Researcher: A loop phenylalanine, set between two acidic residues, marks this site on a CENP-V/GFA domain-containing protein from Alphaproteobacteria.

The target sequence is: MVKGACECGAITYEMGAELGPVTACHCSQCRKISGHFTAATPAPIEAVAIKGEVRWYRSSQRAQRGFCPTCGSYLFWEEFDGLLYLMAGAFEAPTGLQMDGHIYYGDKGDYYEVRDGLPRYQTGRKSQVIKD

The starting antibody Fv is: VH: EVQLVQSGAEVKKPGASVKVSCKASGYNFDIDRMHWVRQAPGQGLEWIGGIDTDLNLRIYRRKFQGRVTMTADTSTSTVYMELSSLRSEDTAVYYCARVEGFALAYWGQGTLVTVSS VL: DVQVTQSPSSLSASVGDRVTITCRSSQSTNEDDPIFFMSWYLHKPGKAPQLLIYETSNRFSGVPDRFSGSGSGTDFTLTISSLQPEDFATYYCMQSRRFPYTFGQGTKVEIK

Numbering is sequential along each chain, with H: and L: marking the antibody's heavy and light chains and no prefix for the target. How do the partners meet?

Modeller: All the structures and binding outcomes here are computed rather than measured. That phenylalanine, F80, lies against L:F37 and L:R97. L:R97 also shares a backbone hydrogen bond with G82 and, like L:R98, forms a salt bridge with E78. L:F99 covers G82 and L83, while H:L55, H:L57 and H:I59 line the patch around P42 and P44. H:F102 meets R62, E79 and D81, and L:E55 pairs with R62.

Researcher: What does H:N56R do?

Modeller: It is predicted to boost binding. In CDR-H2, the asparagine has no lasting partner, whereas the longer arginine reaches P21, which may explain the gain. Elsewhere, H:R33 gains a salt bridge with D81 and L:R98 loses its bridge with E78. This mutant becomes the running best.

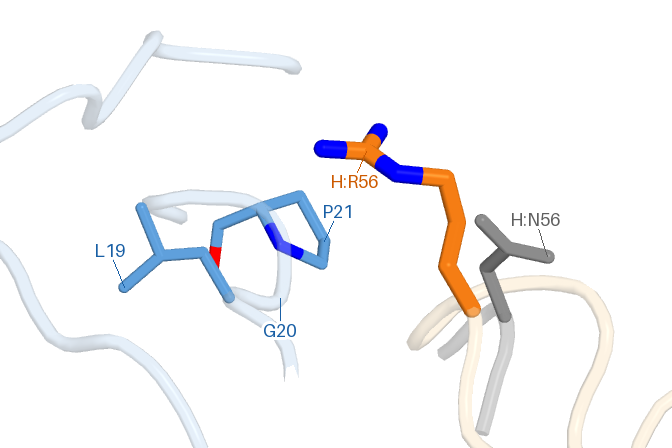
H:N56R beside L19, G20 and P21, with the old side chain gray, the new one orange and target residues blue. In every panel, a dashed line is a polar contact in that particular model; the text follows the consensus of the predictions, so the two can differ.

Researcher: And L:F60A?

Modeller: That is predicted to be harmless, with no advantage, so the running best stays. Neither side chain at this CDR-L2 position engages the target, though H:R56 picks up packing and a hydrogen bond with G20.

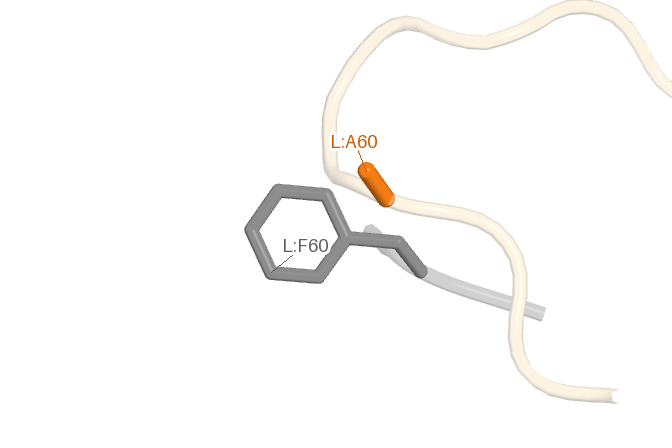
L:F60A, with no target residue close enough to draw.

Researcher: How about H:L55M/L:I35F?

Modeller: Predicted affinity decreases, and neither change is kept. H:L55 touches P42 and R125, but methionine retains only P42. In CDR-L1, L:I35 grazes R58 and Q61, while phenylalanine holds no contact. Either loss could matter, despite H:F102 regaining R62 and L:R98 regaining E78.

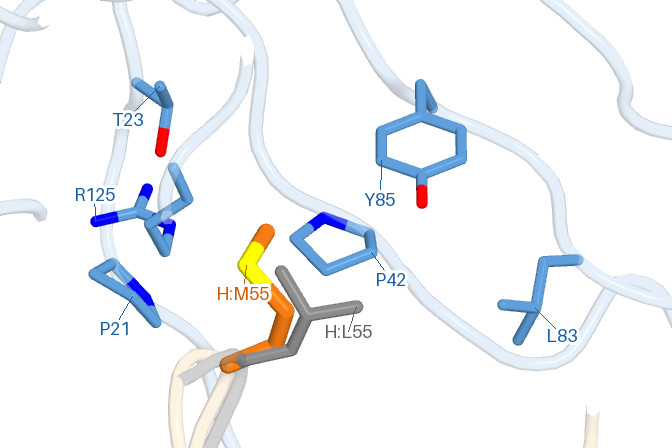
H:L55M among P21, T23, P42, L83, Y85 and R125.

Researcher: What happens with L:T56A?

Modeller: It is expected to hurt and is set aside. Neither threonine nor alanine engages the target from this CDR-L2 position, so local contacts don't explain it. Farther away, the bridge from H:R33 to D81 disappears and one from H:R58 to E18 appears.

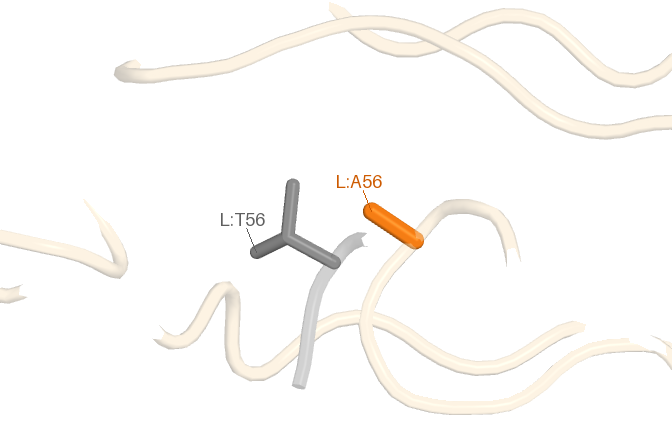
L:T56A, with no target residue near enough to show.

Researcher: And L:F99W?

Modeller: It is predicted to diminish binding sharply, so phenylalanine stays. That CDR-L3 ring rests on G82 and L83. Tryptophan touches P44 and G82 and hydrogen-bonds to the G82 backbone, but leaves L83. The fit against L83 may matter more than the added contacts.

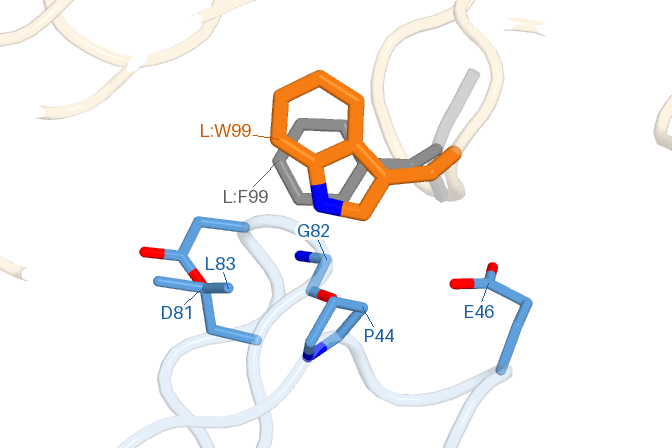
L:F99W with P44, E46, D81, G82 and L83.

Researcher: What about H:R33D/H:I59N/L:R97L?

Modeller: This mutant is far less likely to bind, by the model, and is dropped. It has no reliable placement on the target. In the running best, H:R33 pairs with D81, H:I59 touches P44, and L:R97 engages E78, F80 and G82. Reversing one positive charge and removing another plausibly suits this acidic stretch poorly, but no change is isolated.

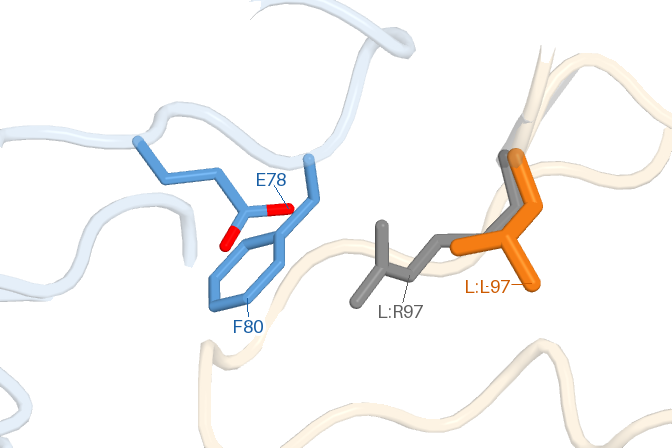
L:R97L near E78 and F80, with the mutant laid onto the earlier design's pose.

Researcher: How does H:D54A/L:R98G/L:F99M fare?

Modeller: It is predicted to be very harmful, and the running best stands. The original side chains lie against R125, I45, and G82 and L83, respectively. The mutant's docking is too uncertain to assign contacts, though shortening two side chains and removing a ring probably costs packing.

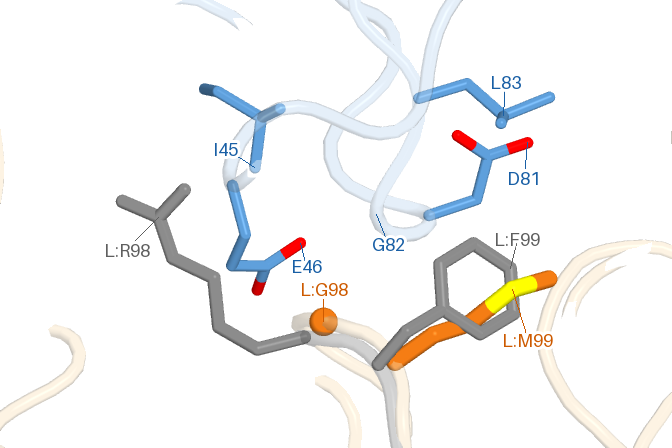
L:F99M/L:R98G overlaid on the earlier pose, near I45, E46, D81, G82 and L83.

Researcher: And H:D54M/L:F99G?

Modeller: Predicted affinity decreases steeply, again without a dependable bound arrangement, so both are discarded. Methionine replaces the aspartate beside R125, and glycine leaves no side chain to cover G82 and L83. This fits a need for the L:F99 ring, although the two effects cannot be separated.

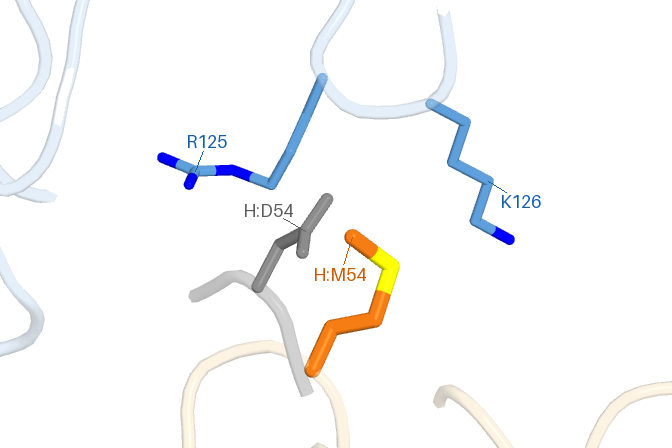
H:D54M beside R125 and K126.

Researcher: What about H:F102Y/H:A103S/L:F36Y?

Modeller: Together they are predicted to be helpful, giving a new running best. In CDR-H3, H:F102 touches only D81 at this stage, while tyrosine spans R62, E79, F80 and D81. H:103 makes no steady contact either way. Unlike its phenylalanine predecessor, L:Y36 reaches Q61 and R62, hydrogen-bonding to Q61. Hydroxyl-bearing rings may suit this polar rim. L:R98 also recovers E78, though H:D54 comes near the like-charged D100.

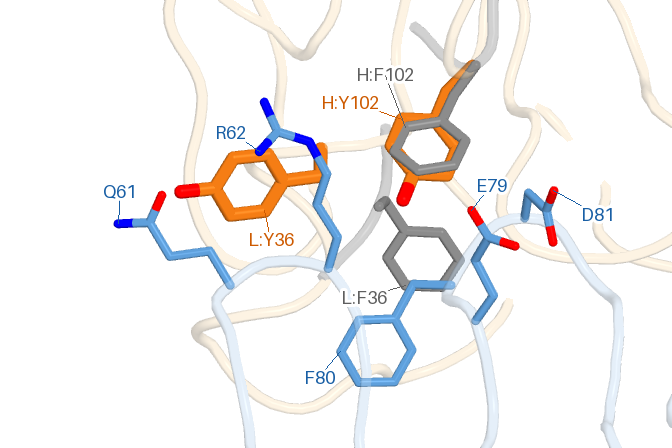
H:F102Y/L:F36Y with Q61, R62, E79, F80 and D81.

Researcher: And H:F29S/L:T29I/L:D33L?

Modeller: The combination is expected to hurt and is not kept. Neither position 29 engages the target before or after. L:D33 trades a salt bridge with R58 for leucine packing against F80. Elsewhere, H:R33 loses D81 and H:L55 loses R125. These losses may outweigh the relief of H:D54 parting from D100.

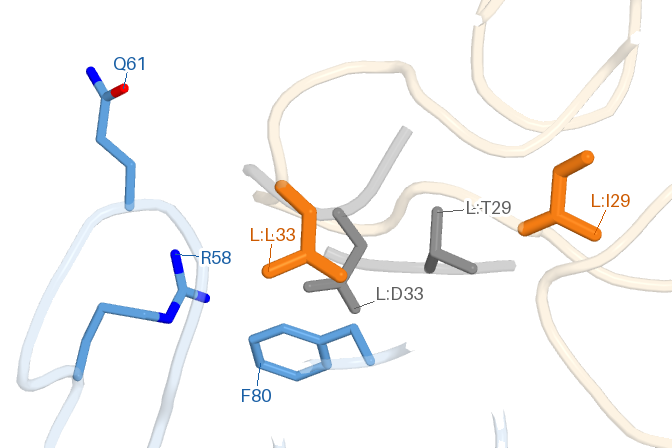
L:D33L/L:T29I with R58, Q61 and F80.

Researcher: What does H:S103A/L:Y36T do?

Modeller: Predicted affinity increases, and this becomes the running best. H:103 returns to alanine, still without a partner, and threonine gives up the tyrosine's contacts with Q61 and R62. Those contacts don't explain the gain, but H:D54 no longer sits close to D100, which may ease repulsion.

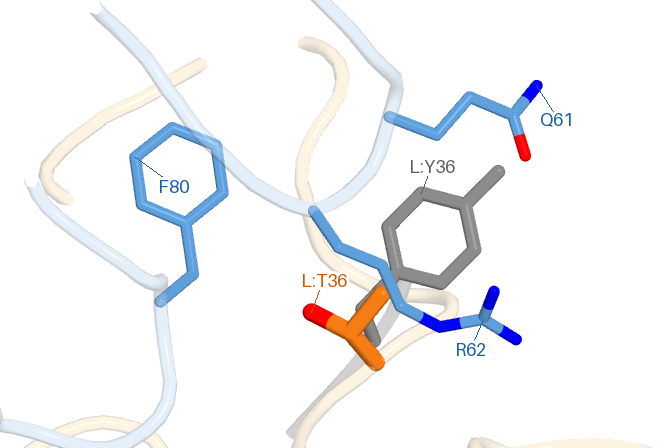
L:Y36T with Q61, R62 and F80.

Researcher: How about H:D54N?

Modeller: It is predicted to diminish binding greatly, so aspartate stays. Both side chains lie against R125, but only aspartate forms a salt bridge with K126. Asparagine seems to surrender that attraction and offer nothing in exchange. H:L57 also loses L83, and H:R58 loses a bridge to E18.

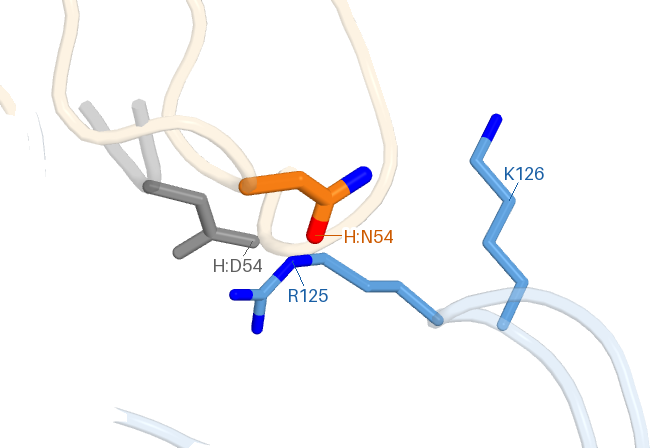
H:D54N beside R125 and K126.

Researcher: And L:D33G/L:T36Y?

Modeller: This mutant is less likely to bind, by the model, and is set aside. L:33 only brushes R58 as either aspartate or glycine, and here neither residue at L:36 holds a contact. The interface offers no clear explanation.

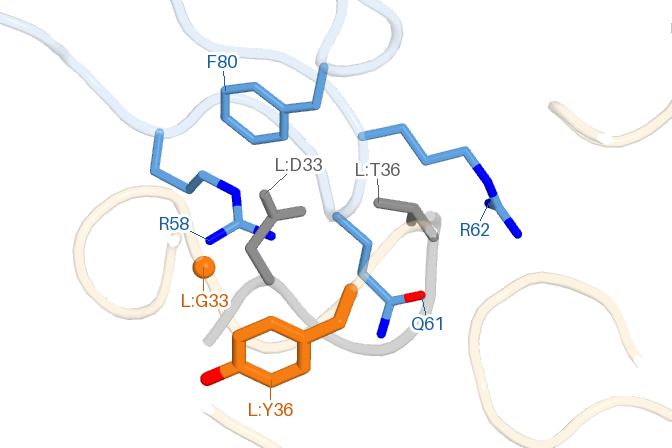
L:D33G/L:T36Y with R58, Q61, R62 and F80.

Researcher: What happens with H:D54E/L:Y101R?

Modeller: The pair is expected to hurt badly and is dropped, with no trustworthy complex to inspect. In the running best, H:D54 meets R125 and K126, and L:Y101 in CDR-L3 hydrogen-bonds to the D81 backbone. Glutamate keeps the charge but adds length, and arginine replaces a rigid ring, so either might disturb the geometry.

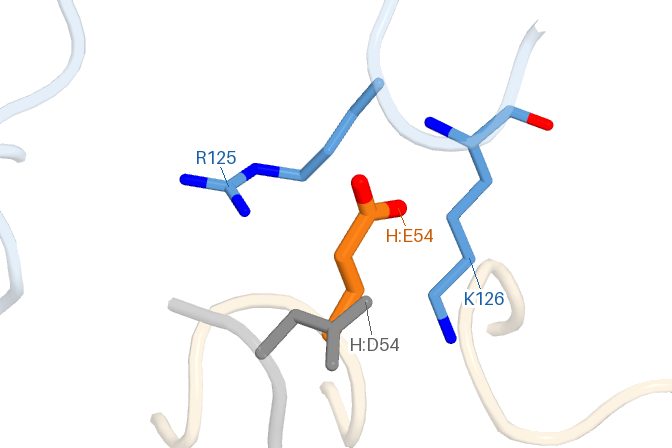
H:D54E near R125 and K126, superimposed on the earlier design's pose.

Researcher: And L:E55D/L:Y101R?

Modeller: It is predicted to be very harmful, leaving the running best unchanged. The shorter aspartate in CDR-L2 loses the salt bridge to R62, and arginine merely skims D81 where tyrosine makes a hydrogen bond. H:R58 also loses E18. Both mutants containing L:Y101R fare poorly, which casts suspicion on that change without isolating it.

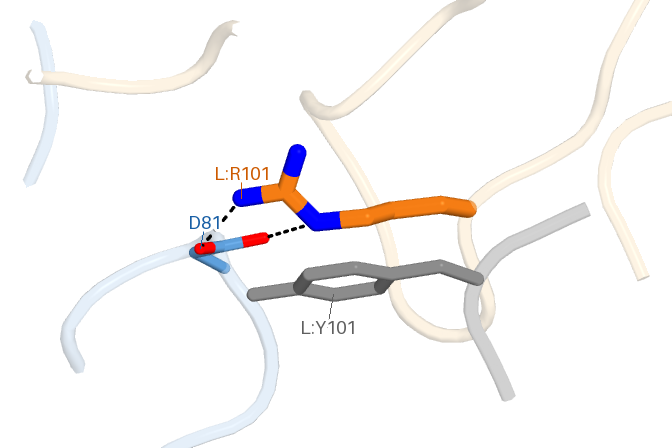
L:Y101R beside D81.

Researcher: What about H:D54Y/H:L55W?

Modeller: It is predicted to boost binding and becomes the running best. Tyrosine gives up the K126 salt bridge but stays against R125 and hydrogen-bonds to T23 and D100. Where leucine touches P42 and R125, tryptophan spreads over P21, T23, T41, P42 and Y85. Broader packing and new hydrogen bonds plausibly repay the lost bridges, including that from H:R58 to E18, though the credit belongs to the pair.

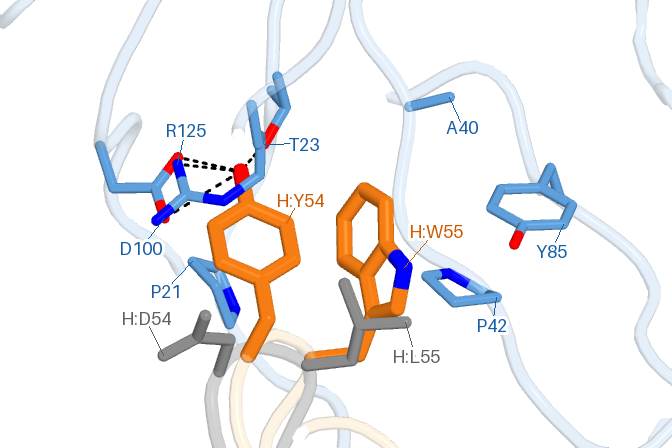
H:D54Y/H:L55W among P21, T23, A40, P42, Y85, D100 and R125.

Researcher: Which design is best overall?

Modeller: That last mutant, whose predicted affinity is far above that of the start. It carries H:D54Y/H:L55W/H:N56R/H:F102Y/L:F36T.

Its sequence is: VH: EVQLVQSGAEVKKPGASVKVSCKASGYNFDIDRMHWVRQAPGQGLEWIGGIDTYWRLRIYRRKFQGRVTMTADTSTSTVYMELSSLRSEDTAVYYCARVEGYALAYWGQGTLVTVSS VL: DVQVTQSPSSLSASVGDRVTITCRSSQSTNEDDPITFMSWYLHKPGKAPQLLIYETSNRFSGVPDRFSGSGSGTDFTLTISSLQPEDFATYYCMQSRRFPYTFGQGTKVEIK

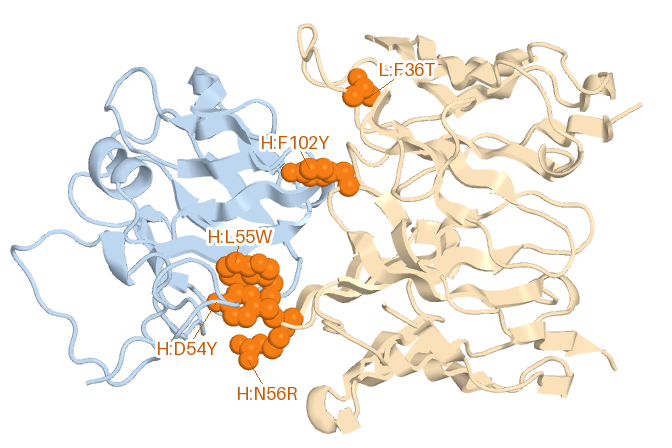
The whole final complex, with the target pale blue, the binder pale orange and side chains that differ from the start as orange spheres.

Researcher: So what does this target want from a binder?

Modeller: The predictions favor aromatic rings and positive charges around the F80 loop. L:F37 lies against F80, L:F99 covers G82 and L83, L:Y101 hydrogen-bonds to the D81 backbone, and H:Y102 to E79. Arginines at H:33, L:97 and L:98 meet D81, E78 and E46 in the final complex. The target's basic residues take acidic partners, with L:E55 at R62, L:D33 at R58 and H:D30 at K126.

On the proline-rich patch, the predictions favor H:Y54 and H:W55 together, with H:R56 reaching P21 and aliphatic side chains at H:57 and H:59 against L83 and P44. They disfavor enlarging L:F99 to tryptophan, or removing the H:54 charge without compensating contacts. More tentatively, since the evidence comes from combined changes, they disfavor losing the rings at L:99 and L:101, shortening L:E55, or replacing the arginines that face the acidic stretch.